Target, a bacterial NIF system FeS cluster assembly NifU C-terminal domain-containing protein (possibly one domain of it): MAIARRVEEALSDVRRALVADGYELAVQDLPGGTLRIQIEAGPQACAECLVPKEVMLEILRASLDGLFHVGTLELLYPGDVSQMNGGDHA

Starting binder, a 113-residue nanobody numbered sequentially along its chain: QVQLQESGGGLVQPGGSLRLSCAASGTSLSSNQLGWYRQAPGKERELVASILRAGITIYAESVEGRFTISRDNVKNTLYLQMNSLKPEDTAMYYCRDLKSMSWGQGTQVTVSS

The predicted pose of the binder on its target:
């Protein structure tokens, strides 16, 4: 509960930047201490505006720096397929 | 080709201030997403501050409230104003164009009495 609120506060600026470019940011706290951040393109998303995934991961780590017990960070970009989302067999 | 050159590093006492500059050529910085990174001896390079599209700035918690990233589009220059410097801010500082992933050469900041 307190961890989720602090994560949402820490990511508020990143979320604002992504929303301005037409993207959505979703956060999911997974079992085993993994924080999943999923970035999805909305109808008006600017594809050329999005930085490389490696850079976004660095931005997210900087934003989450200082949070107690932040474990593994998993980032999903638009079009990524997560194997942990219930075994999508497409 | 994006070329980036940092300057403004030096030796300062704890509590002091320093302003880093990053001059760009081969691109306009006006719409680019930009960042400052640092690497202390024996540590990984880490993002310190970034300026994203729409002018939104992102800071590492360790520097928030003390450092300010800004951009001068006329001079095509990125800045990092560093106030209330601490010994743990000692590092080589690099600017980076976040889309192209291009790095500058770095400028040394040393905070010591």
């Amino acid at each position: 509960m307190a961890i989720a609120r602090r994560v949402e506060e820490a990511l508020s600026d990143v979320r604002r930047a992504l929303v301005a470019d037409g993207y959505e940011l979703a956060v999911q706290d997974l079992p085993g201490g993994t924080l999943r951040i999923q970035i999805e393109a909305g109808p008006q998303a600017c594809a050329e505006c999005l930085v490389p995934k490696e850079v976004m991961l660095e931005i997210l780590r900087a934003s989450l720096d200082g949070l107690f017990h932040v474990g593994t960070l998993e980032l999903l970009y638009p079009g990524d397929v997560s194997q942990m989302n219930g075994g999508d067999h497409a | 080709q994006v070329q980036l050159q940092e300057s403004g590093g030096g030796l300062v006492q704890p509590g002091g201030s320093l302003r880093l500059s990053c001059a760009a050529s081969g691109t306009s910085l006006s719409s680019n997403q930009l960042g400052w990174y640092r690497q202390a001896p024996g540590k990984e390079r880490e993002l310190v501050a970034s300026i994203l599209r729409a002018g939104i700035t992102i800071y590492a918690e360790s520097v928030e409230g003390r450092f300010t990233i800004s951009r001068d589009n006329v001079k095509n220059t990125l800045y990092l104003q560093m106030n209330s410097l601490k010994p743990e801010d000692t590092a080589m500082y690099y600017c980076r164009d976040l889309k192209s992933m291009s790095w500058g050469q770095g400028t040394q900041v040393t905070v010591s009495s």

The site spanned a helical stretch of the target from D13 to D21, a segment from E48 to P52, and a helix carrying V55, E58, I59 and A62. The nanobody's CDR2 lay mainly against the first stretch, while CDR1 and CDR3 met the segment around target V51. Framework Y37 hydrogen-bonded to target E58, and framework L47 rested on the same helix. All structures and binding effects described here were predicted by computation, and none was measured. Each mutant was made from, and compared with, the best design so far, called the incumbent.

N32R/Q33N/K99H improved predicted binding and became the incumbent. Binder N33 kept the glutamine's hydrogen bond to the target C49 backbone and its contact with V51. H99 exchanged the lysine's hydrogen bonds to the E48 and L50 backbone for packing against C49, L50 and V51, while R32 made no lasting contact. Binder R96 lost its salt bridge to target E58. The gain could not be assigned to any one mutation.

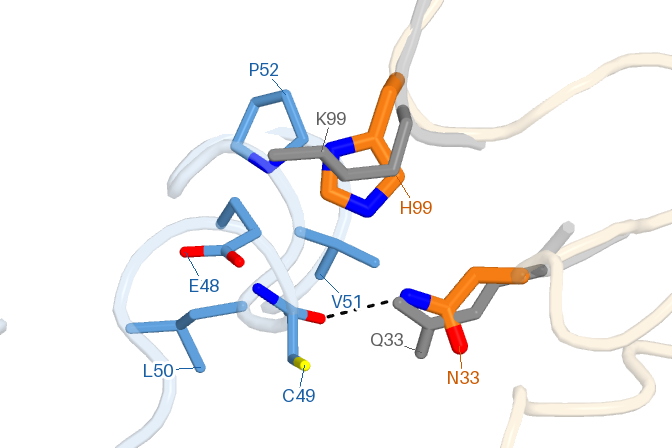
K99H and Q33N beside target E48 to P52, with old side chains gray, new ones orange and target residues blue. These views use one predicted model apiece and draw its polar contacts as dashes; the text goes by what most predictions agree on, which may be fewer bonds.

I58G/L98A was predicted to bind far worse, and no reliable pose emerged. Binder I58 had covered target V14 and I59, and L98 had covered V55. Trimming both probably removed too much hydrophobic contact.

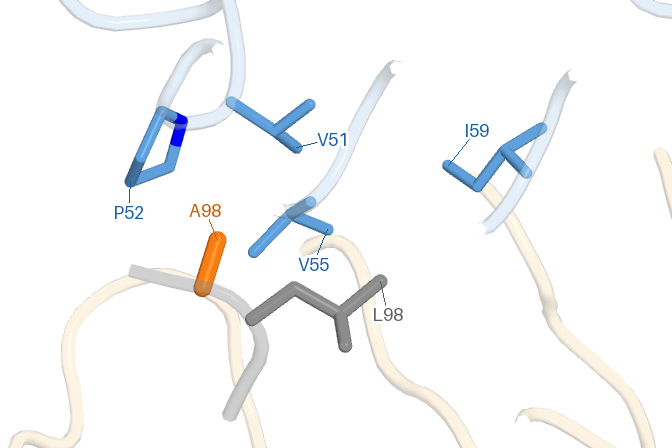
L98A laid onto the earlier design's pose, near target V51, V55 and I59.

R53S/I56R/L98W sharply reduced predicted binding and left the placement uncertain. Serine could not replace binder R53's salt bridge to target D21, arginine put a positive charge where I56 had touched target R16, and tryptophan may have been too bulky beside V55.

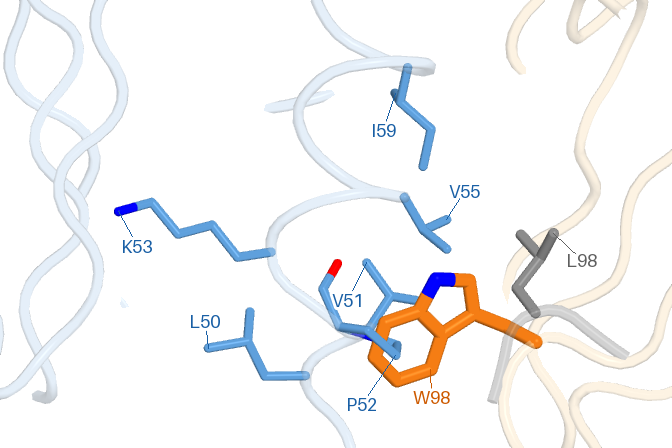
L98W laid onto the earlier design's pose, near target L50 to K53, V55 and I59.

L52F/M101K was expected to enhance affinity, and both mutations were carried forward. Binder L52 had touched target A17, whereas the larger phenylalanine also reached I59, plausibly filling nonpolar space between the two helices. Position 101 had no stable contact before or after. Binder A60 and E61 also engaged target A62, the latter through a backbone hydrogen bond.

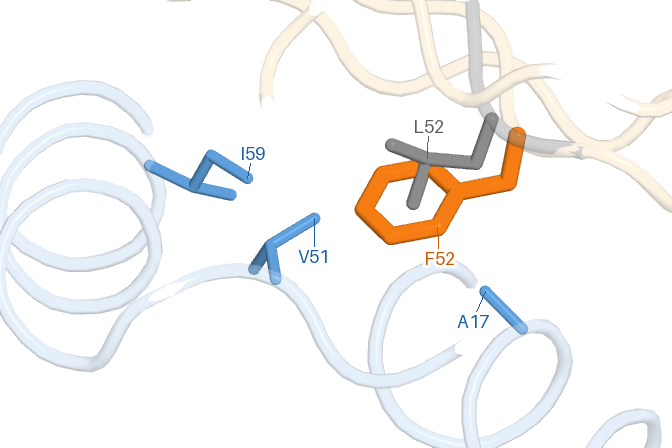
L52F with target A17, V51 and I59.

With F52Y/I56F, predicted binding fell steeply. Binder Y52 kept target A17 but lost I59, perhaps because its hydroxyl suited that nonpolar spot poorly. F56 retained R16 and A17 but lost D13, and binder R53 no longer packed against target D21.

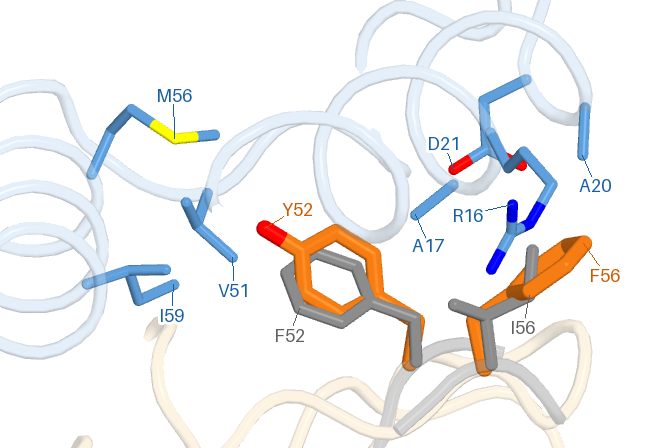
I56F and F52Y among target R16, A17, D21 and I59.

N33V/H99N was predicted to bind worse. Valine still touched target V51 but had no polar side chain to bond with the C49 backbone. Binder N99 only grazed the segment where histidine had rested on V51 and P52, so both mutations appeared to loosen the hold on this region.

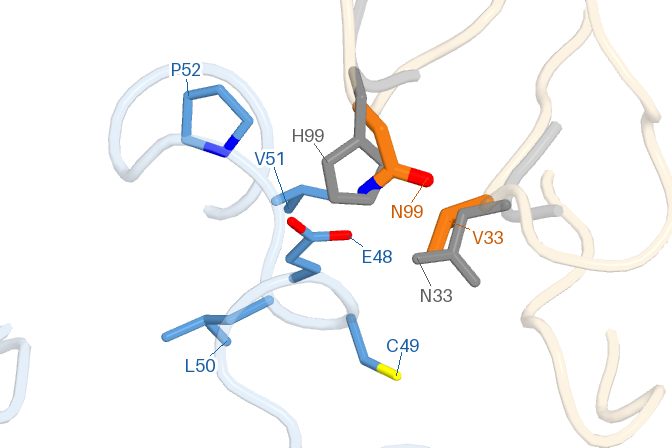
H99N and N33V beside target E48 to P52.

I56Y/T57R/I58W was expected to reduce affinity greatly. Binder Y56 traded target R16 for V14, and W58 left D13 and V14 for A62 while keeping I59. R57 found no steady partner, where threonine had brushed D13. The two large rings may have shifted the binder, since its L47, R53 and A60 also lost packing.

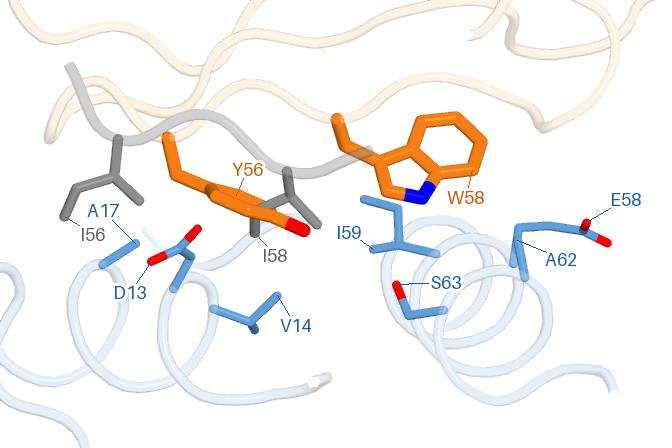
I58W and I56Y near target D13, V14, A17, I59 and A62.

For T57N/L98I, predicted binding was much reduced, with no dependable pose. Binder T57 had hardly met target D13, whereas L98 had lain against V51 and V55. Isoleucine branches closer to the backbone and may have fitted poorly there, although the asparagine could also have contributed.

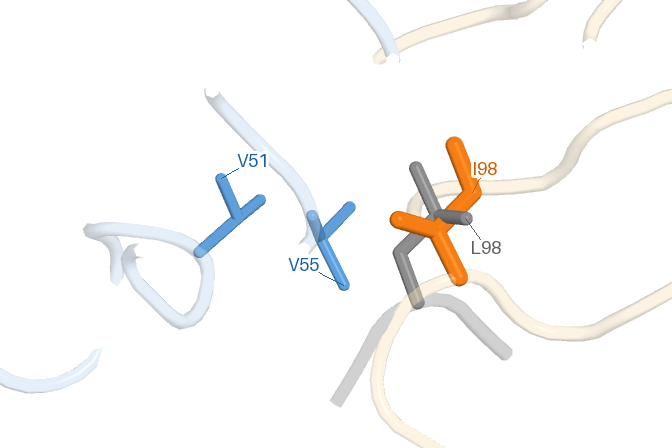
L98I with target V51 and V55.

F52W/I56D/H99W was predicted to bind much worse despite some added contacts. Binder W52 extended to target L18, V51 and M56, and W99 hydrogen-bonded to the L50 backbone. However, D56 kept only A17, binder R53 lost its salt bridge to D21, and binder E64 came near the like-charged target D13. These costs apparently outweighed the extra packing.

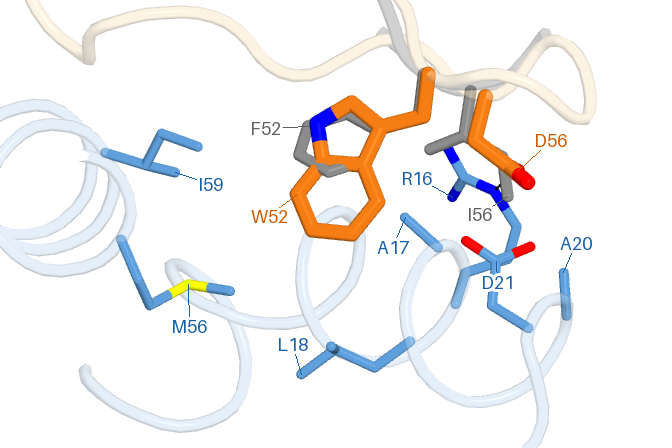
F52W and I56D among target R16, A17, L18, D21, M56 and I59.

S50N/A54S improved predicted binding and replaced the incumbent. Binder N50 packed against target I59, which the shorter serine had only skimmed, while position 54 stayed at the fringe near A20. Binder E61 exchanged its backbone bond with target A62 for a hydrogen bond to the G66 backbone, though this brought it near the acidic D65. Closer packing on I59 may have helped, but neither mutation was tested alone.

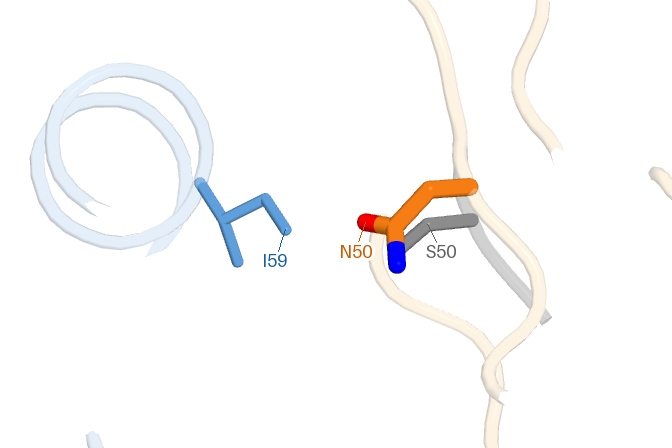
S50N with target I59.

R53L/T57D was expected to reduce affinity. Leucine preserved the contact with target C49 but gave up the packing and salt bridge with D21, a likely cause. Binder D57 remained marginal, with its negative charge near target D13, and binder I58 lost target I59.

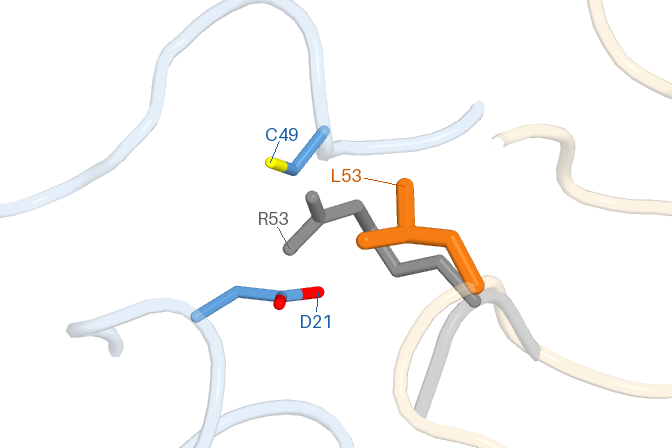
R53L with target D21 and C49.

Predicted binding was also reduced by N33V/L34M/I58V. Binder V33 again lacked the hydrogen bond to target C49, and the shorter V58 held D13 and V14 but no longer reached I59. Position 34 had no stable target contact either way. Binder R96 regained its salt bridge to E58, which evidently did not compensate.

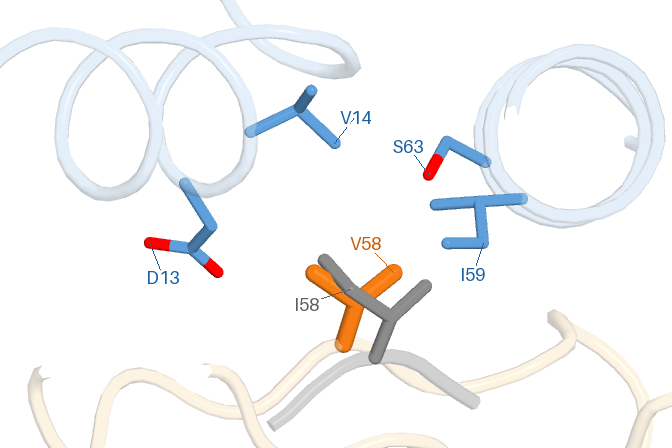
I58V with target D13, V14, I59 and S63.

N50D/I56D/L98G greatly reduced predicted binding and yielded no trustworthy pose. It put acids where binder N50 and I56 had packed on target I59 and the D13 to A17 stretch, and removed the side chain covering V51 and V55. Added negative charge probably suited this already acidic site poorly.

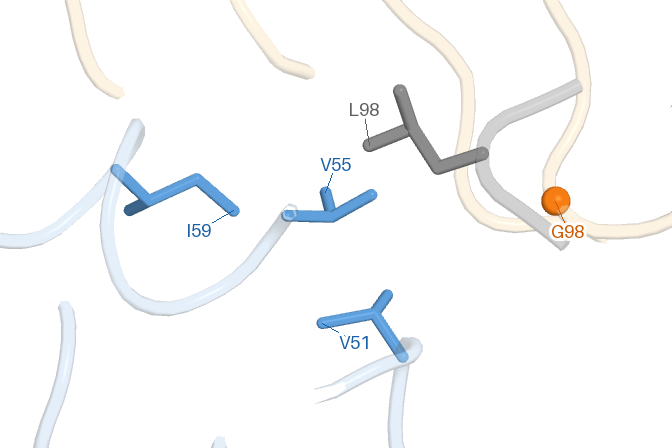
L98G laid onto the earlier design's pose, near target V51, V55 and I59.

F52I/S54R/H99P was predicted to bind far worse and could not be placed reliably. It removed the binder's ring between target A17 and I59 and the histidine against C49 to V51, while enlarging the peripheral residue 54. Proline may also have distorted CDR3.

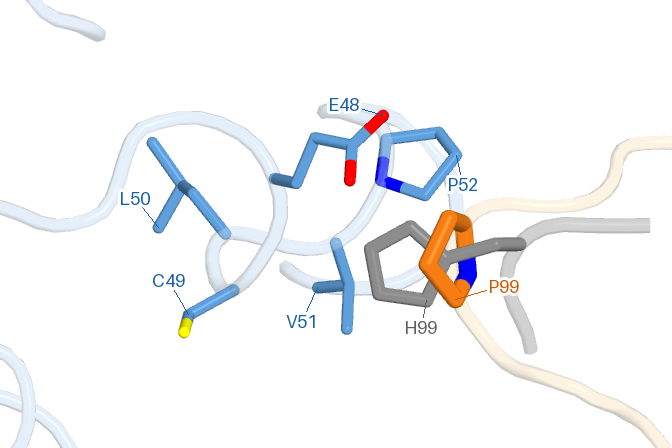
H99P beside target E48 to P52.

S54R/I56P/L98M left predicted binding essentially unchanged, so the incumbent stayed. Binder R54 gained a salt bridge to target D21 and a hydrogen bond to the A20 backbone, suggesting that arginine alone had not caused the preceding loss. P56 kept the isoleucine's partners, and M98 held V55 while trading V51 for I59. The contacts did not explain why the new bonds brought no net gain.

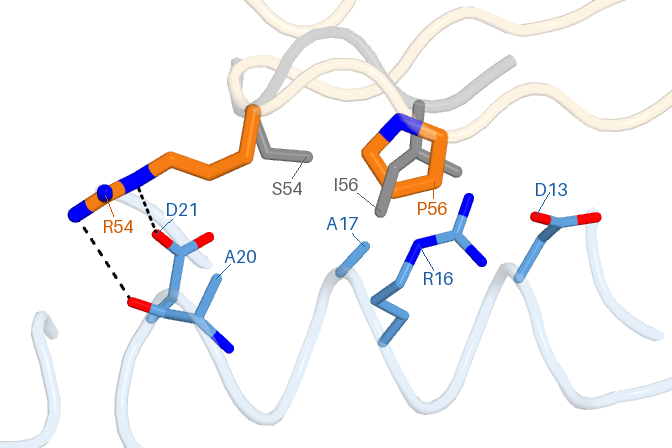
I56P and S54R with target D13, R16, A17, A20 and D21.

S54Y/R96Y was expected to reduce affinity severely, and no convincing pose was found. Binder S54 had only brushed target A17 and A20, and R96 had done likewise at V55 and E58. Such light contacts did not explain the loss, though crowding or removal of the positive charge near E58 may have contributed.

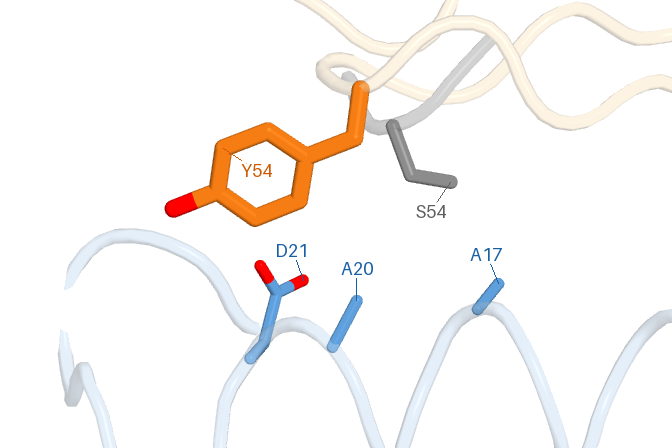
S54Y with target A17, A20 and D21.

The best design carried N32R/Q33N/S50N/L52F/A54S/K99H/M101K. It had a confidently modelled interface and was predicted to bind far better than the starting nanobody.

Final sequence: QVQLQESGGGLVQPGGSLRLSCAASGTSLSSRNLGWYRQAPGKERELVANIFRSGITIYAESVEGRFTISRDNVKNTLYLQMNSLKPEDTAMYYCRDLHSKSWGQGTQVTVSS

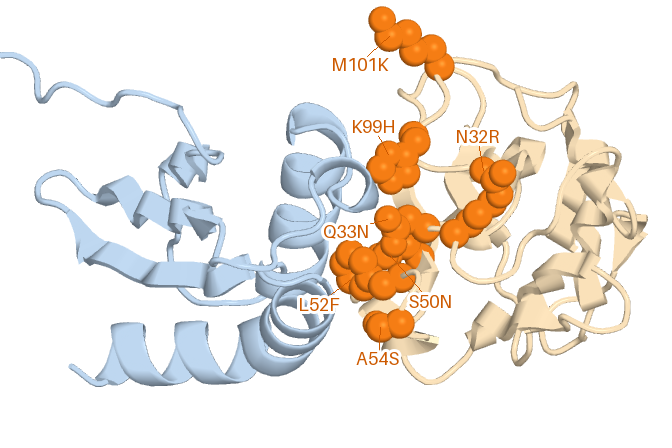
The final complex, with the target pale blue, the binder pale orange and side chains that differ from the start as orange spheres.

Overall, the predictions favored closely fitted side chains over the target's nonpolar patches: phenylalanine at binder 52 across A17 and I59, isoleucine at 58 on V14 and I59, a compact nonpolar residue at 56 against A17, and leucine, or perhaps methionine, at 98 on V55. Around these, they favored N50 against target I59, N33 bonded to the C49 backbone, H99 along C49 to V51, and R53 paired with D21. Framework Y37 and L47 completed the interface at target E58 and I59.

The predictions disfavored mutants with larger aromatics at 52, 56 or 58, smaller residues at 58, small, beta-branched or very bulky residues at 98, added acids in CDR2, or loss of the polar bonds at 33 and 53. Extra contacts alone did not ensure better predicted binding. Because every mutant combined several mutations, these preferences remained inferences about individual positions.